# Side-chain changes in an antibody Fv designed against YggU

The binder covered a surface of helices, loops and strands on the bacterial UPF0235 protein YggU, where polar and charged side chains lay among hydrophobic ones. Nothing was assayed: all structures and effects on binding were computed predictions.

Target sequence: MTRCEDGLVLRLYIQPKASRDSIVGLHGDEVKVAITAPPVDGQANSHLIKFLGKQFRVAKSQIVIEKGELGRHKQVKIIHPQQIPPEITALTE

Starting Fv: VH: QVQLVQSGAEVKKPGASVKVSCKAFGYTSTNYYHHWVRQAPGQGLEWVGWILFGDGDTNYAQKFQGRVTMTRDTSISTAYMELSRLRSDDTAVYYCAREELGPGYKMIWGQGTMVTVSS VL: DIQMTQSPSSVSASVGDRVTIACRASESVGYSLNWYQQRPGKAPQLLIYAANYLQSGVPSRFSGSGSGTDFTLTINSLQPEDFATYYCQQDKSEPRTFGGGTKLEIK

This is the structural model for those sequences.
Amino acid sequence: MTRCEDGLVLRLYIQPKASRDSIVGLHGDEVKVAITAPPVDGQANSHLIKFLGKQFRVAKSQIVIEKGELGRHKQVKIIHPQQIPPEITALTE
Amino acid sequence: QVQLVQSGAEVKKPGASVKVSCKAFGYTSTNYYHHWVRQAPGQGLEWVGWILFGDGDTNYAQKFQGRVTMTRDTSISTAYMELSRLRSDDTAVYYCAREELGPGYKMIWGQGTMVTVSS
Amino acid sequence: DIQMTQSPSSVSASVGDRVTIACRASESVGYSLNWYQQRPGKAPQLLIYAANYLQSGVPSRFSGSGSGTDFTLTINSLQPEDFATYYCQQDKSEPRTFGGGTKLEIK
Repeated sequence: MTRCEDGLVLRLYIQPKASRDSIVGLHGDEVKVAITAPPVDGQANSHLIKFLGKQFRVAKSQIVIEKGELGRHKQVKIIHPQQIPPEITALTE
Repeated sequence: QVQLVQSGAEVKKPGASVKVSCKAFGYTSTNYYHHWVRQAPGQGLEWVGWILFGDGDTNYAQKFQGRVTMTRDTSISTAYMELSRLRSDDTAVYYCAREELGPGYKMIWGQGTMVTVSS
Repeated sequence: DIQMTQSPSSVSASVGDRVTIACRASESVGYSLNWYQQRPGKAPQLLIYAANYLQSGVPSRFSGSGSGTDFTLTINSLQPEDFATYYCQQDKSEPRTFGGGTKLEIK
């Protein structure tokens, strides 16, 4: 994961069909994010963006999938995060 | 490239209902929010609400709660907005807009549907 | 509901001019502020999201700035196609709300 001038870039590994939404921790060099949504065509992405929006306190328009739109390995930019989740703060230090 | 095509203009009497359709053309597998925004003649833009196309969840502006119903038919890639108990101040162009969340942020707009409410 | 106030309501300018349009929110929206362009008889089109990010295909003469409650849209070196109405819109919370618009007219 990388800080940039106006945001935070995360490399994510997405685990769908979880029992609850959570930022799990590291998975190799990626941050593992569990979501309850099924791995059905786009539903995982909209659910992931909603979850991340709550975690970083930003609007959907501030969350950009840069790479991996159709896969479980994603690069996501959080533009101007208003809050950084503790799980992510621990990794950036 | 996705394109949104809306149903044609409607003329209604006060007390009636109108149902506007918004059909998407161009393949996409991304679940996305369909917004409805209206614009009275000579006026600004007013958000009516959204429907999340994949699961049918909705969110309406309080002003329209109880009079608006948003639905969709996933088999024909079409979103609908129905507004009931029409009155003259519902006269407006009604736009659908699709909020796409990757790659990058995009809003794709339909051409608008004029709904005229007159006695 | 978060109310958005735009100023001016209209502006006259010439091709080549620089124009600024202000938008104020009734409470902080952070960076959750978008700008739309609407040409006469057409649907609105997104120009800028997240306060200062240009939508794909938008010319670099458009820029956005600000955060919290005060935002500015700047158009450098106006072109004939830029004469339209411009709206700010917050998307921090529902209902999403628009400013009253700024009509940019040719002088």

Numbering ran sequentially along each chain, not by an antibody scheme. The heavy chain met target Gly42, Gln43, Ser46, Ile49 and Lys60, while the light chain met target Asp6, Gln62, Lys77, Ile79 and His80. Both touched target Ser61. Each mutant was made from and compared with the baseline, the best design up to that point.

## Mutant 1

Heavy P103N and light Y49V/D91T in the binder greatly weakened predicted binding. In the baseline, light Tyr49 rested against target Ser61, light Asp91 hydrogen-bonded to it, and heavy Pro103 grazed target Ile65 and Glu69. The mutant could not be placed confidently. Shortening two partners of one serine may have left it unsupported, and the starting design was kept.

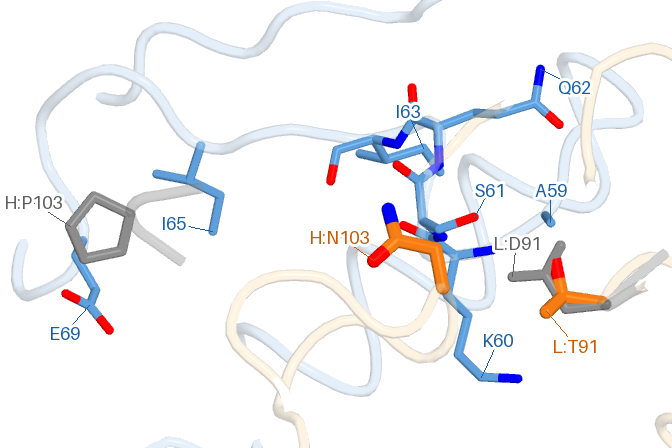
Heavy P103N and light D91T overlaid on the baseline pose near target Ser61, Ile65 and Glu69, with old side chains gray, new ones orange and target residues blue. Throughout, dashed lines are the polar contacts of just the one model drawn; a bond that most other predictions lack is treated as absent in the text.

## Mutant 2

With light S32K/R96N introduced, the binder was predicted to hold the target far more loosely. Light Ser32 had hydrogen-bonded to target Gln62, and light Arg96 had sat near the similarly charged target Lys60. No reliable pose emerged. Any relief of repulsion was perhaps outweighed by putting a long, positive lysine in a small polar site. The baseline stood.

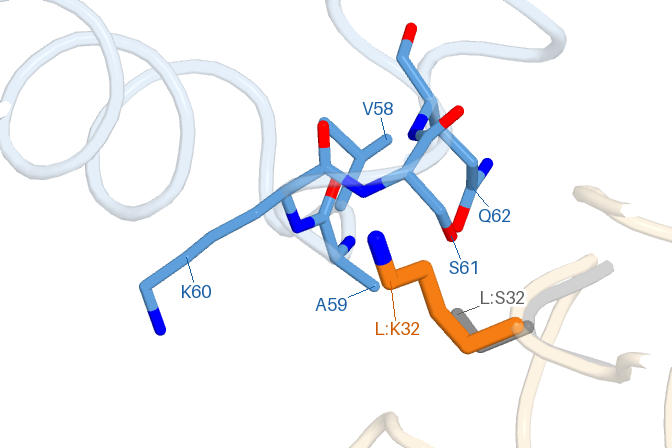
Light S32K overlaid on the baseline pose near target Ala59, Lys60 and Gln62.

## Mutant 3

After heavy G102T and light R96W, the modelled interface was much more stable. Heavy Gly102, in CDR-H3, had only brushed target Glu69. Threonine, which offers both a methyl and a hydroxyl, packed against target Ile65 and Glu69 and hydrogen-bonded to the latter.

Light Trp96 scarcely touched target Lys60, but the like-charge pairing was gone, and heavy Glu99 formed a salt bridge with that lysine. Light Ala50 lost its packing on target Ile79. Added contact and better charge matching probably both helped, although neither mutation was tested alone. This mutant became the baseline.

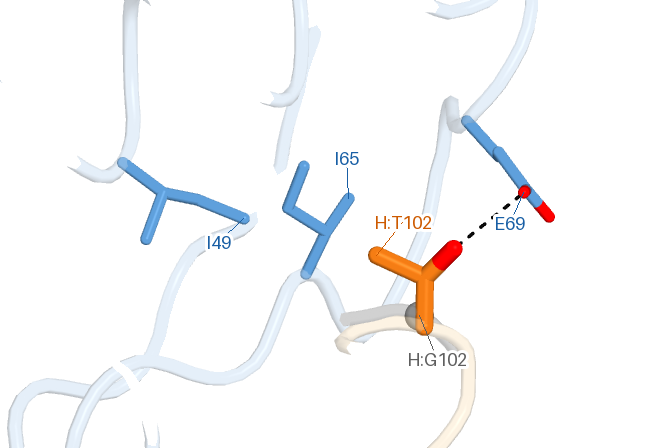
Heavy G102T with target Ile49, Ile65 and Glu69.

## Mutant 4

Relative to the baseline, heavy L52R/G54R and light Y49F weakened the predicted association. Heavy Arg54 and light Phe49 turned glancing contacts into packing on target Gln43 and Ser61, respectively. However, where heavy Leu52 had skimmed target Ser46, arginine brought a positive charge near target Lys50. That repulsion, with light Tyr53 no longer packing on target Asp6, may have outweighed the gains. The mutations were dropped.

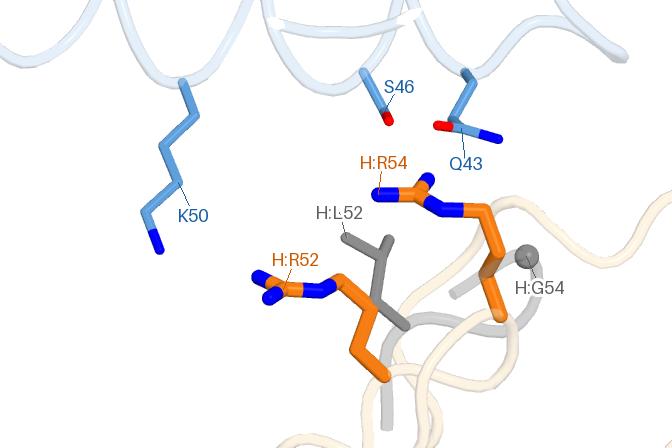
Heavy L52R/G54R with target Gln43, Ser46 and Lys50.

## Mutant 5

Carrying heavy Y105R and light Y31L, the binder was expected to bind far worse than the baseline. Heavy Tyr105 had packed against target Ser61, and light Tyr31 against target His80. The new pose was uncertain, but flexible arginine and branched leucine may have been poor substitutes for flat rings. Neither was kept.

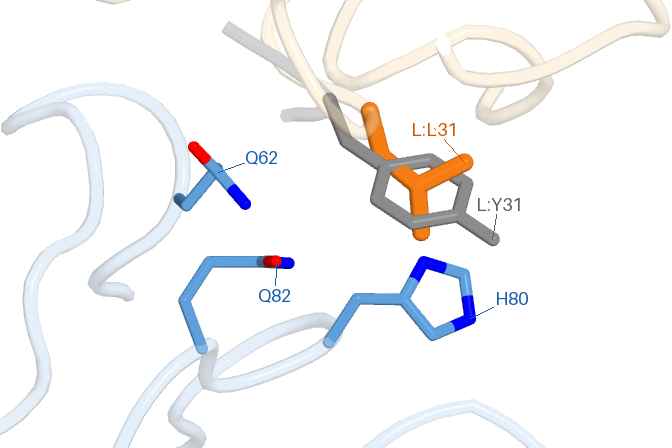
Light Y31L with target Gln62, His80 and Gln82.

## Mutant 6

Swapping in heavy N31S and light G30K/D91G left a much weaker predicted binder. Heavy Asn31 had lain against target Gly42 and Gln43 and hydrogen-bonded to target Ser46, while light Gly30 had grazed target Gln82. The new contacts were unresolved, but glycine lacks the carboxylate that light Asp91 had offered target Ser61, one possible cause. The baseline was retained.

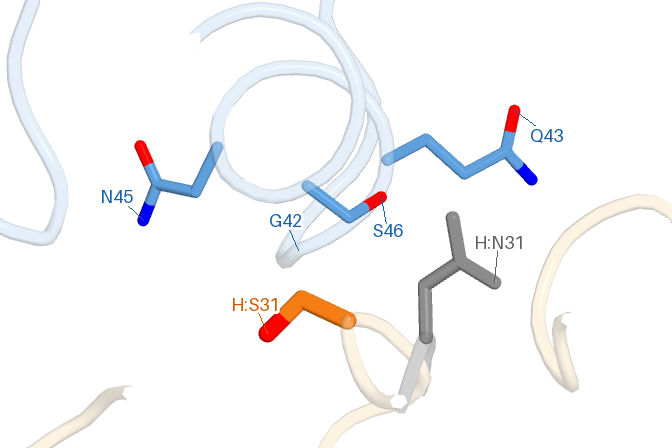
Heavy N31S overlaid on the baseline pose near target Gly42, Gln43 and Ser46.

## Mutant 7

Heavy L101Y and light S32T/Y53L sharply weakened computed binding. Heavy Leu101 had packed against target Ile49 and Lys60, and light Ser32 had hydrogen-bonded to target Gln62. Light Tyr53 had combined a hydrogen bond to target Asp6 with packing on it and target Ile79. No dependable pose was obtained, so crowding by the larger residues and loss of the tyrosine hydroxyl remained conjectures. The mutant was set aside.

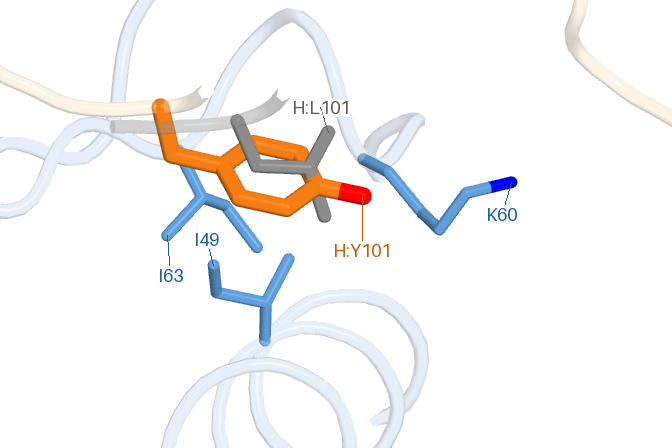
Heavy L101Y with target Ile49, Lys60 and Ile63.

## Mutant 8

Once heavy L52F and light Y31W/D91T were introduced, the binder was predicted to bind much more loosely. Bulkier residues replaced heavy Leu52 beside target Ser46 and light Tyr31 against target His80, and the complex could not be modelled confidently. As in mutant 1, threonine may have failed to reproduce the hydrogen bond from light Asp91 to target Ser61. The baseline stayed.

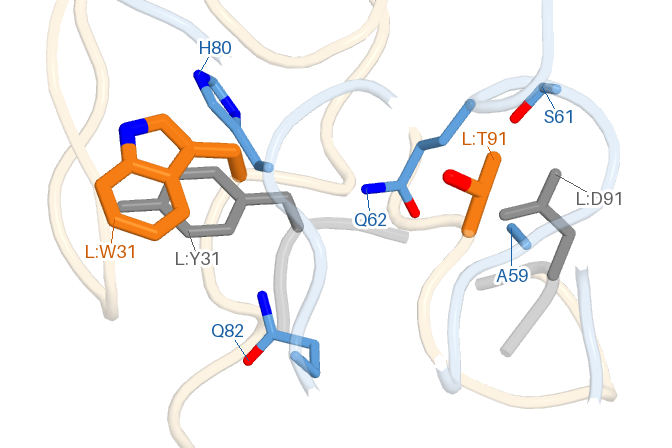
Light Y31W/D91T with target Ala59, Ser61 and His80.

## Mutant 9

The modelled interface after heavy T28I/N31I/P103E was about as stable as before. Heavy position 28 made no steady contact in either form, and heavy position 103 still grazed target Val64 and Ile65. Heavy Ile31 only brushed target Gly42, giving up asparagine's packing and its hydrogen bond to target Ser46. Heavy Thr102 also stopped packing on target Ile65.

Two new hydrogen bonds may have compensated: one joined heavy Thr30 to target Glu69, and the other linked the backbones of heavy Leu101 and target Ile65. The baseline was unchanged.

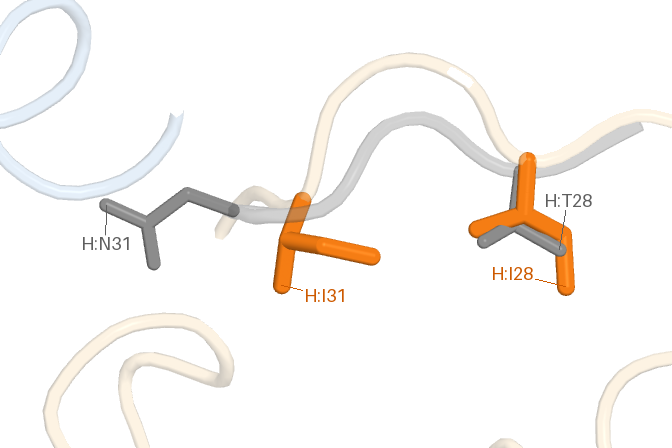
Heavy T28I/N31I, with the baseline binder overlaid on the mutant pose and no target residue near enough to draw.

## Mutant 10

Relative to the baseline, light G30Y/W96L greatly weakened the predicted association. Light Tyr30 replaced a faint contact to target Gln82 with packing on target His80 and Gln82 and a hydrogen bond to the backbone of target Pro81. Light Ala50 regained target Ile79, while light Leu96 lost only a slight touch on target Lys60. These contacts did not explain the result, though the tryptophan may have supported neighbouring binder loops. Both mutations were discarded.

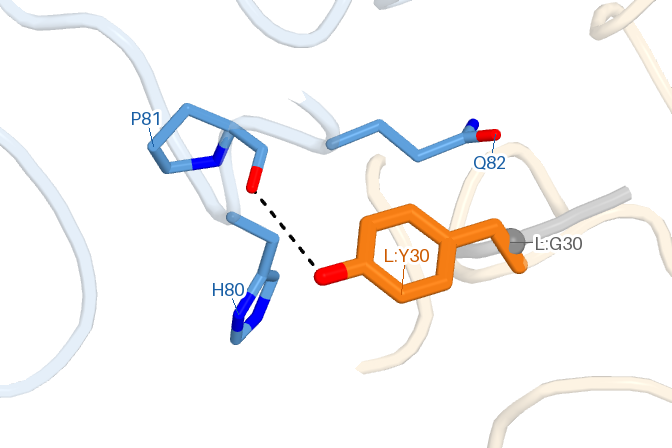
Light G30Y with target His80, Pro81 and Gln82.

## Mutant 11

Carrying heavy G54S and light N52S/K92Y, the binder was predicted to bind better than the baseline. Heavy Ser54, in CDR-H2, packed against target Gln43, which glycine had hardly reached. Light Ser52 gave up a marginal contact with target His80, and light Tyr92 brushed target Arg57, whereas lysine had lacked a steady partner. Elsewhere, heavy Leu101 gained packing on target Ser46, and light Tyr53 lost packing on target Asp6.

A closer fit along the helix, or less positive charge near target Arg57, could account for the gain. All three mutations entered the baseline.

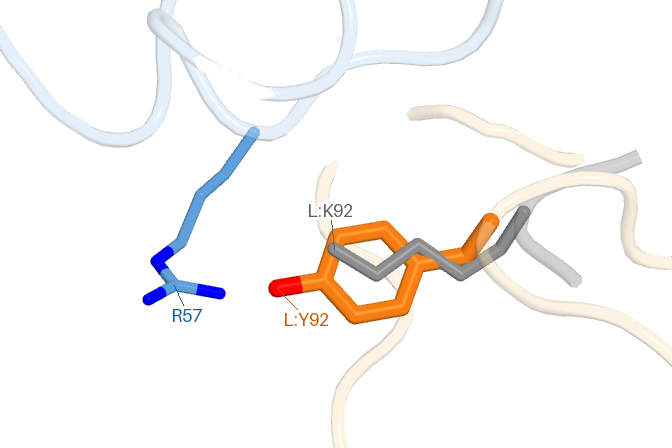
Light K92Y with target Arg57.

## Mutant 12

Swapping in heavy E99S/Y105F and light Y53D gave a far weaker predicted binder. Its placement was uncertain, but serine could not preserve the salt bridge from heavy Glu99 to target Lys60, and phenylalanine removed a hydroxyl beside target Ser61. Light Tyr53 had hydrogen-bonded to target Asp6 and covered target Ile79; aspartate might repel the first and expose the second. The baseline held.

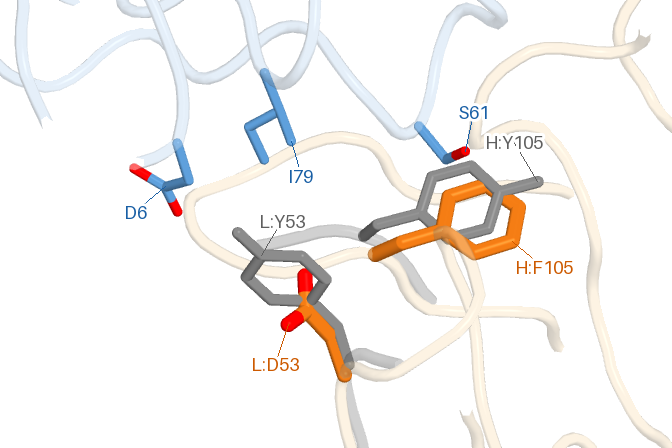
Light Y53D and heavy Y105F overlaid on the baseline pose near target Asp6, Ser61 and Ile79.

## Mutant 13

Heavy S54D and light Y92Q in the binder weakened predicted binding. Heavy Asp54 kept the packing on target Gln43 and added a backbone hydrogen bond to it, while light Gln92 grazed target Arg57 as tyrosine had. Target Ser46, however, lost a hydrogen bond from heavy Asn31 and packing from heavy Leu101, suggesting a poorer fit farther along the helix. Neither mutation was retained.

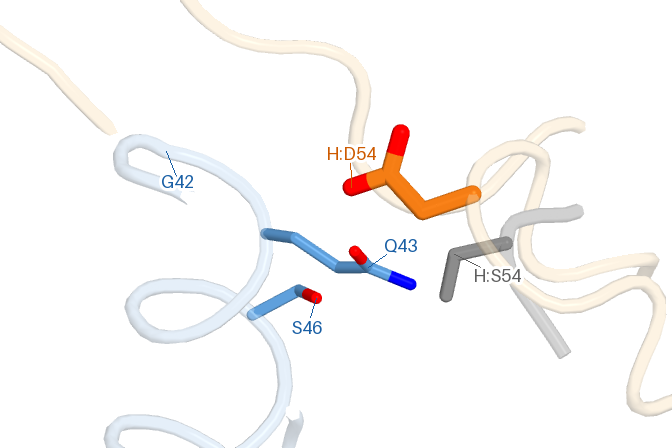
Heavy S54D with target Gly42, Gln43 and Ser46.

## Mutant 14

With light Y31Q/Y53M in place, the binder was expected to bind far more loosely. Light Gln31 preserved the packing on target His80 and even added a hydrogen bond. Light Met53, by contrast, kept neither tyrosine's hydrogen bond to target Asp6 nor its packing on target Ile79, making it the likelier, though unproven, cause. The baseline remained.

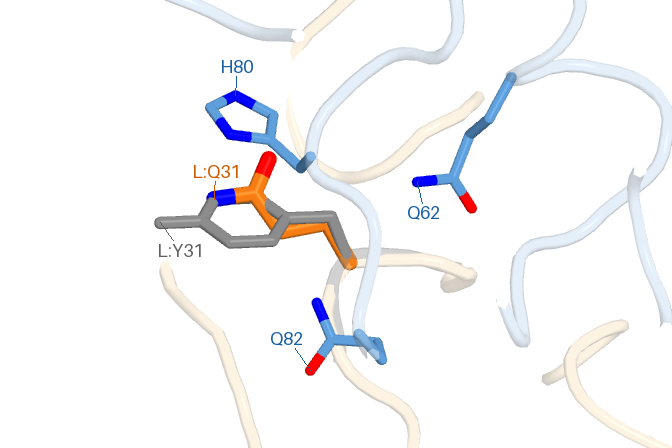
Light Y31Q with target Gln62, His80 and Gln82.

## Mutant 15

The computed interface after heavy N31Y/Y33R and light D91R was much less stable. Heavy Asn31 had hydrogen-bonded to target Gly42 and Ser46, heavy Tyr33 had lain against target Lys50 and Lys60, and light Asp91 had engaged target Ala59 and Ser61. No trustworthy pose resulted, but two arginines near these lysines plausibly introduced repulsion. The mutant was dropped.

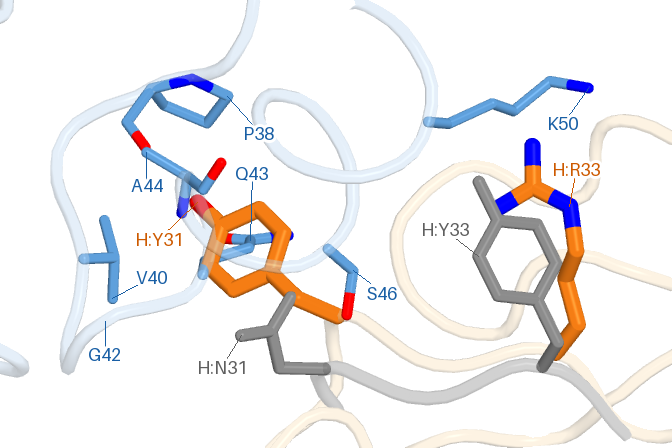
Heavy N31Y/Y33R overlaid on the baseline pose near target Gly42, Gln43, Ser46 and Lys50.

## Mutant 16

Against the baseline, heavy Y105Q and light Y31L/E94D severely weakened the predicted association. Light Glu94 had only skimmed target Lys50, so removing the rings that met target Ser61 and His80 seemed the more probable cause. The pose was too uncertain to confirm this, and the baseline was kept.

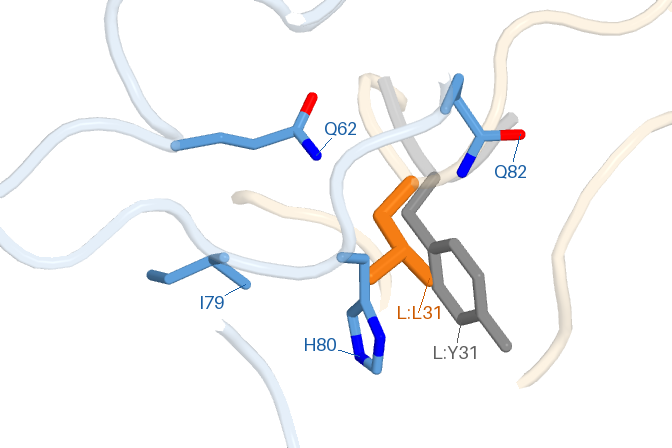
Light Y31L overlaid on the baseline pose near target Gln62, Ile79 and His80.

## Mutant 17

Carrying heavy E99I/Y105F and light Y49W, the binder was predicted to bind far worse than the baseline. Isoleucine removed the charge paired with target Lys60, while the other mutations altered both tyrosines packed against target Ser61. With no confident placement, neither effect could be singled out. Nothing was carried forward from this mutant.

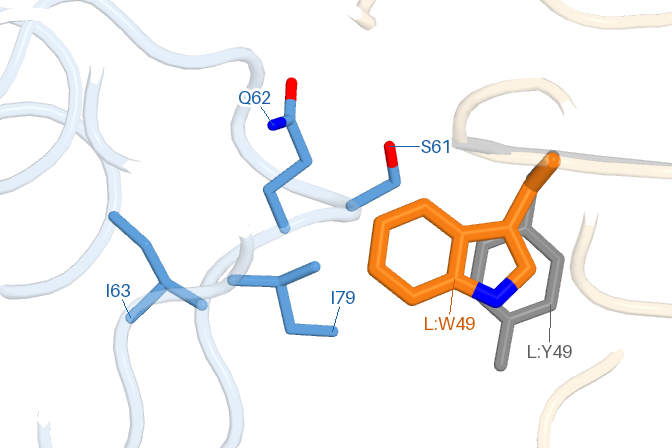
Light Y49W overlaid on the baseline pose near target Ser61, Gln62 and Ile79.

## Mutant 18

Swapping in heavy Y105T and light Y31L left a much weaker predicted binder. As in mutants 5 and 16, the rings against target Ser61 and His80 were removed together, and no reliable pose remained. Because all three shared light Y31L, the loss could not be assigned to heavy position 105. The baseline stood.

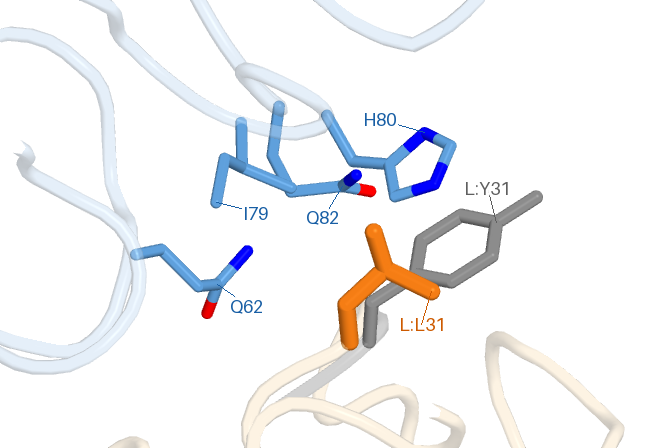
Light Y31L overlaid on the baseline pose near target Ile79, His80 and Gln82.

## What the predictions favored

Mutant 11 was the best design overall. It carried heavy G54S/G102T and light N52S/K92Y/R96W, had a confidently modelled interface, and was predicted to bind far better than the start.

Final Fv: VH: QVQLVQSGAEVKKPGASVKVSCKAFGYTSTNYYHHWVRQAPGQGLEWVGWILFSDGDTNYAQKFQGRVTMTRDTSISTAYMELSRLRSDDTAVYYCAREELTPGYKMIWGQGTMVTVSS VL: DIQMTQSPSSVSASVGDRVTIACRASESVGYSLNWYQQRPGKAPQLLIYAASYLQSGVPSRFSGSGSGTDFTLTINSLQPEDFATYYCQQDYSEPWTFGGGTKLEIK

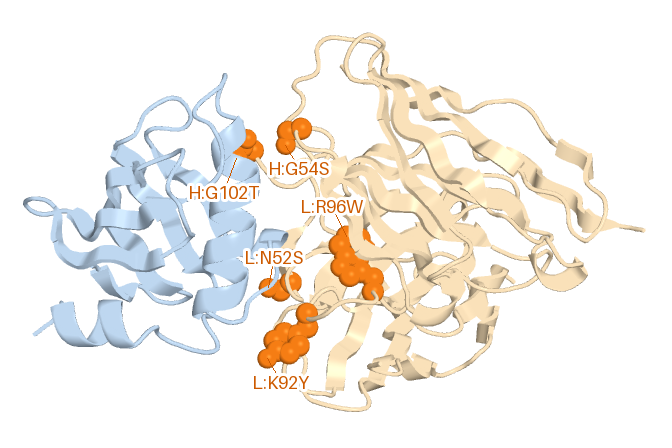
The whole final complex, with the target pale blue, the binder pale orange and side chains that differ from the start as orange spheres.

The predictions favored a binder that surrounded target Lys60 and Ser61. The lysine was met by an acid at heavy 99, leucine at heavy 101 and tyrosine at heavy 33, with a neutral tryptophan nearby at light 96. The serine was met by aspartate at light 91 and tyrosines at heavy 105 and light 49.

Around this centre, small polar residues were favored: threonine at heavy 102 for target Ile65 and Glu69, serine at heavy 54 for target Gln43, and serine at light 32 for target Gln62. Tyrosines suited light 31, against target His80, and light 53, against target Asp6 and Ile79. Heavy Asn31 hydrogen-bonded to target Ser46 but appeared replaceable in one combination.

Since every mutant combined mutations, these preferences were inferences. The predictions argued against adding positive charge near target Lys50 and Lys60, removing the acids at heavy 99 and light 91, or replacing the contacting tyrosines, and a new contact alone was no assurance of better predicted binding.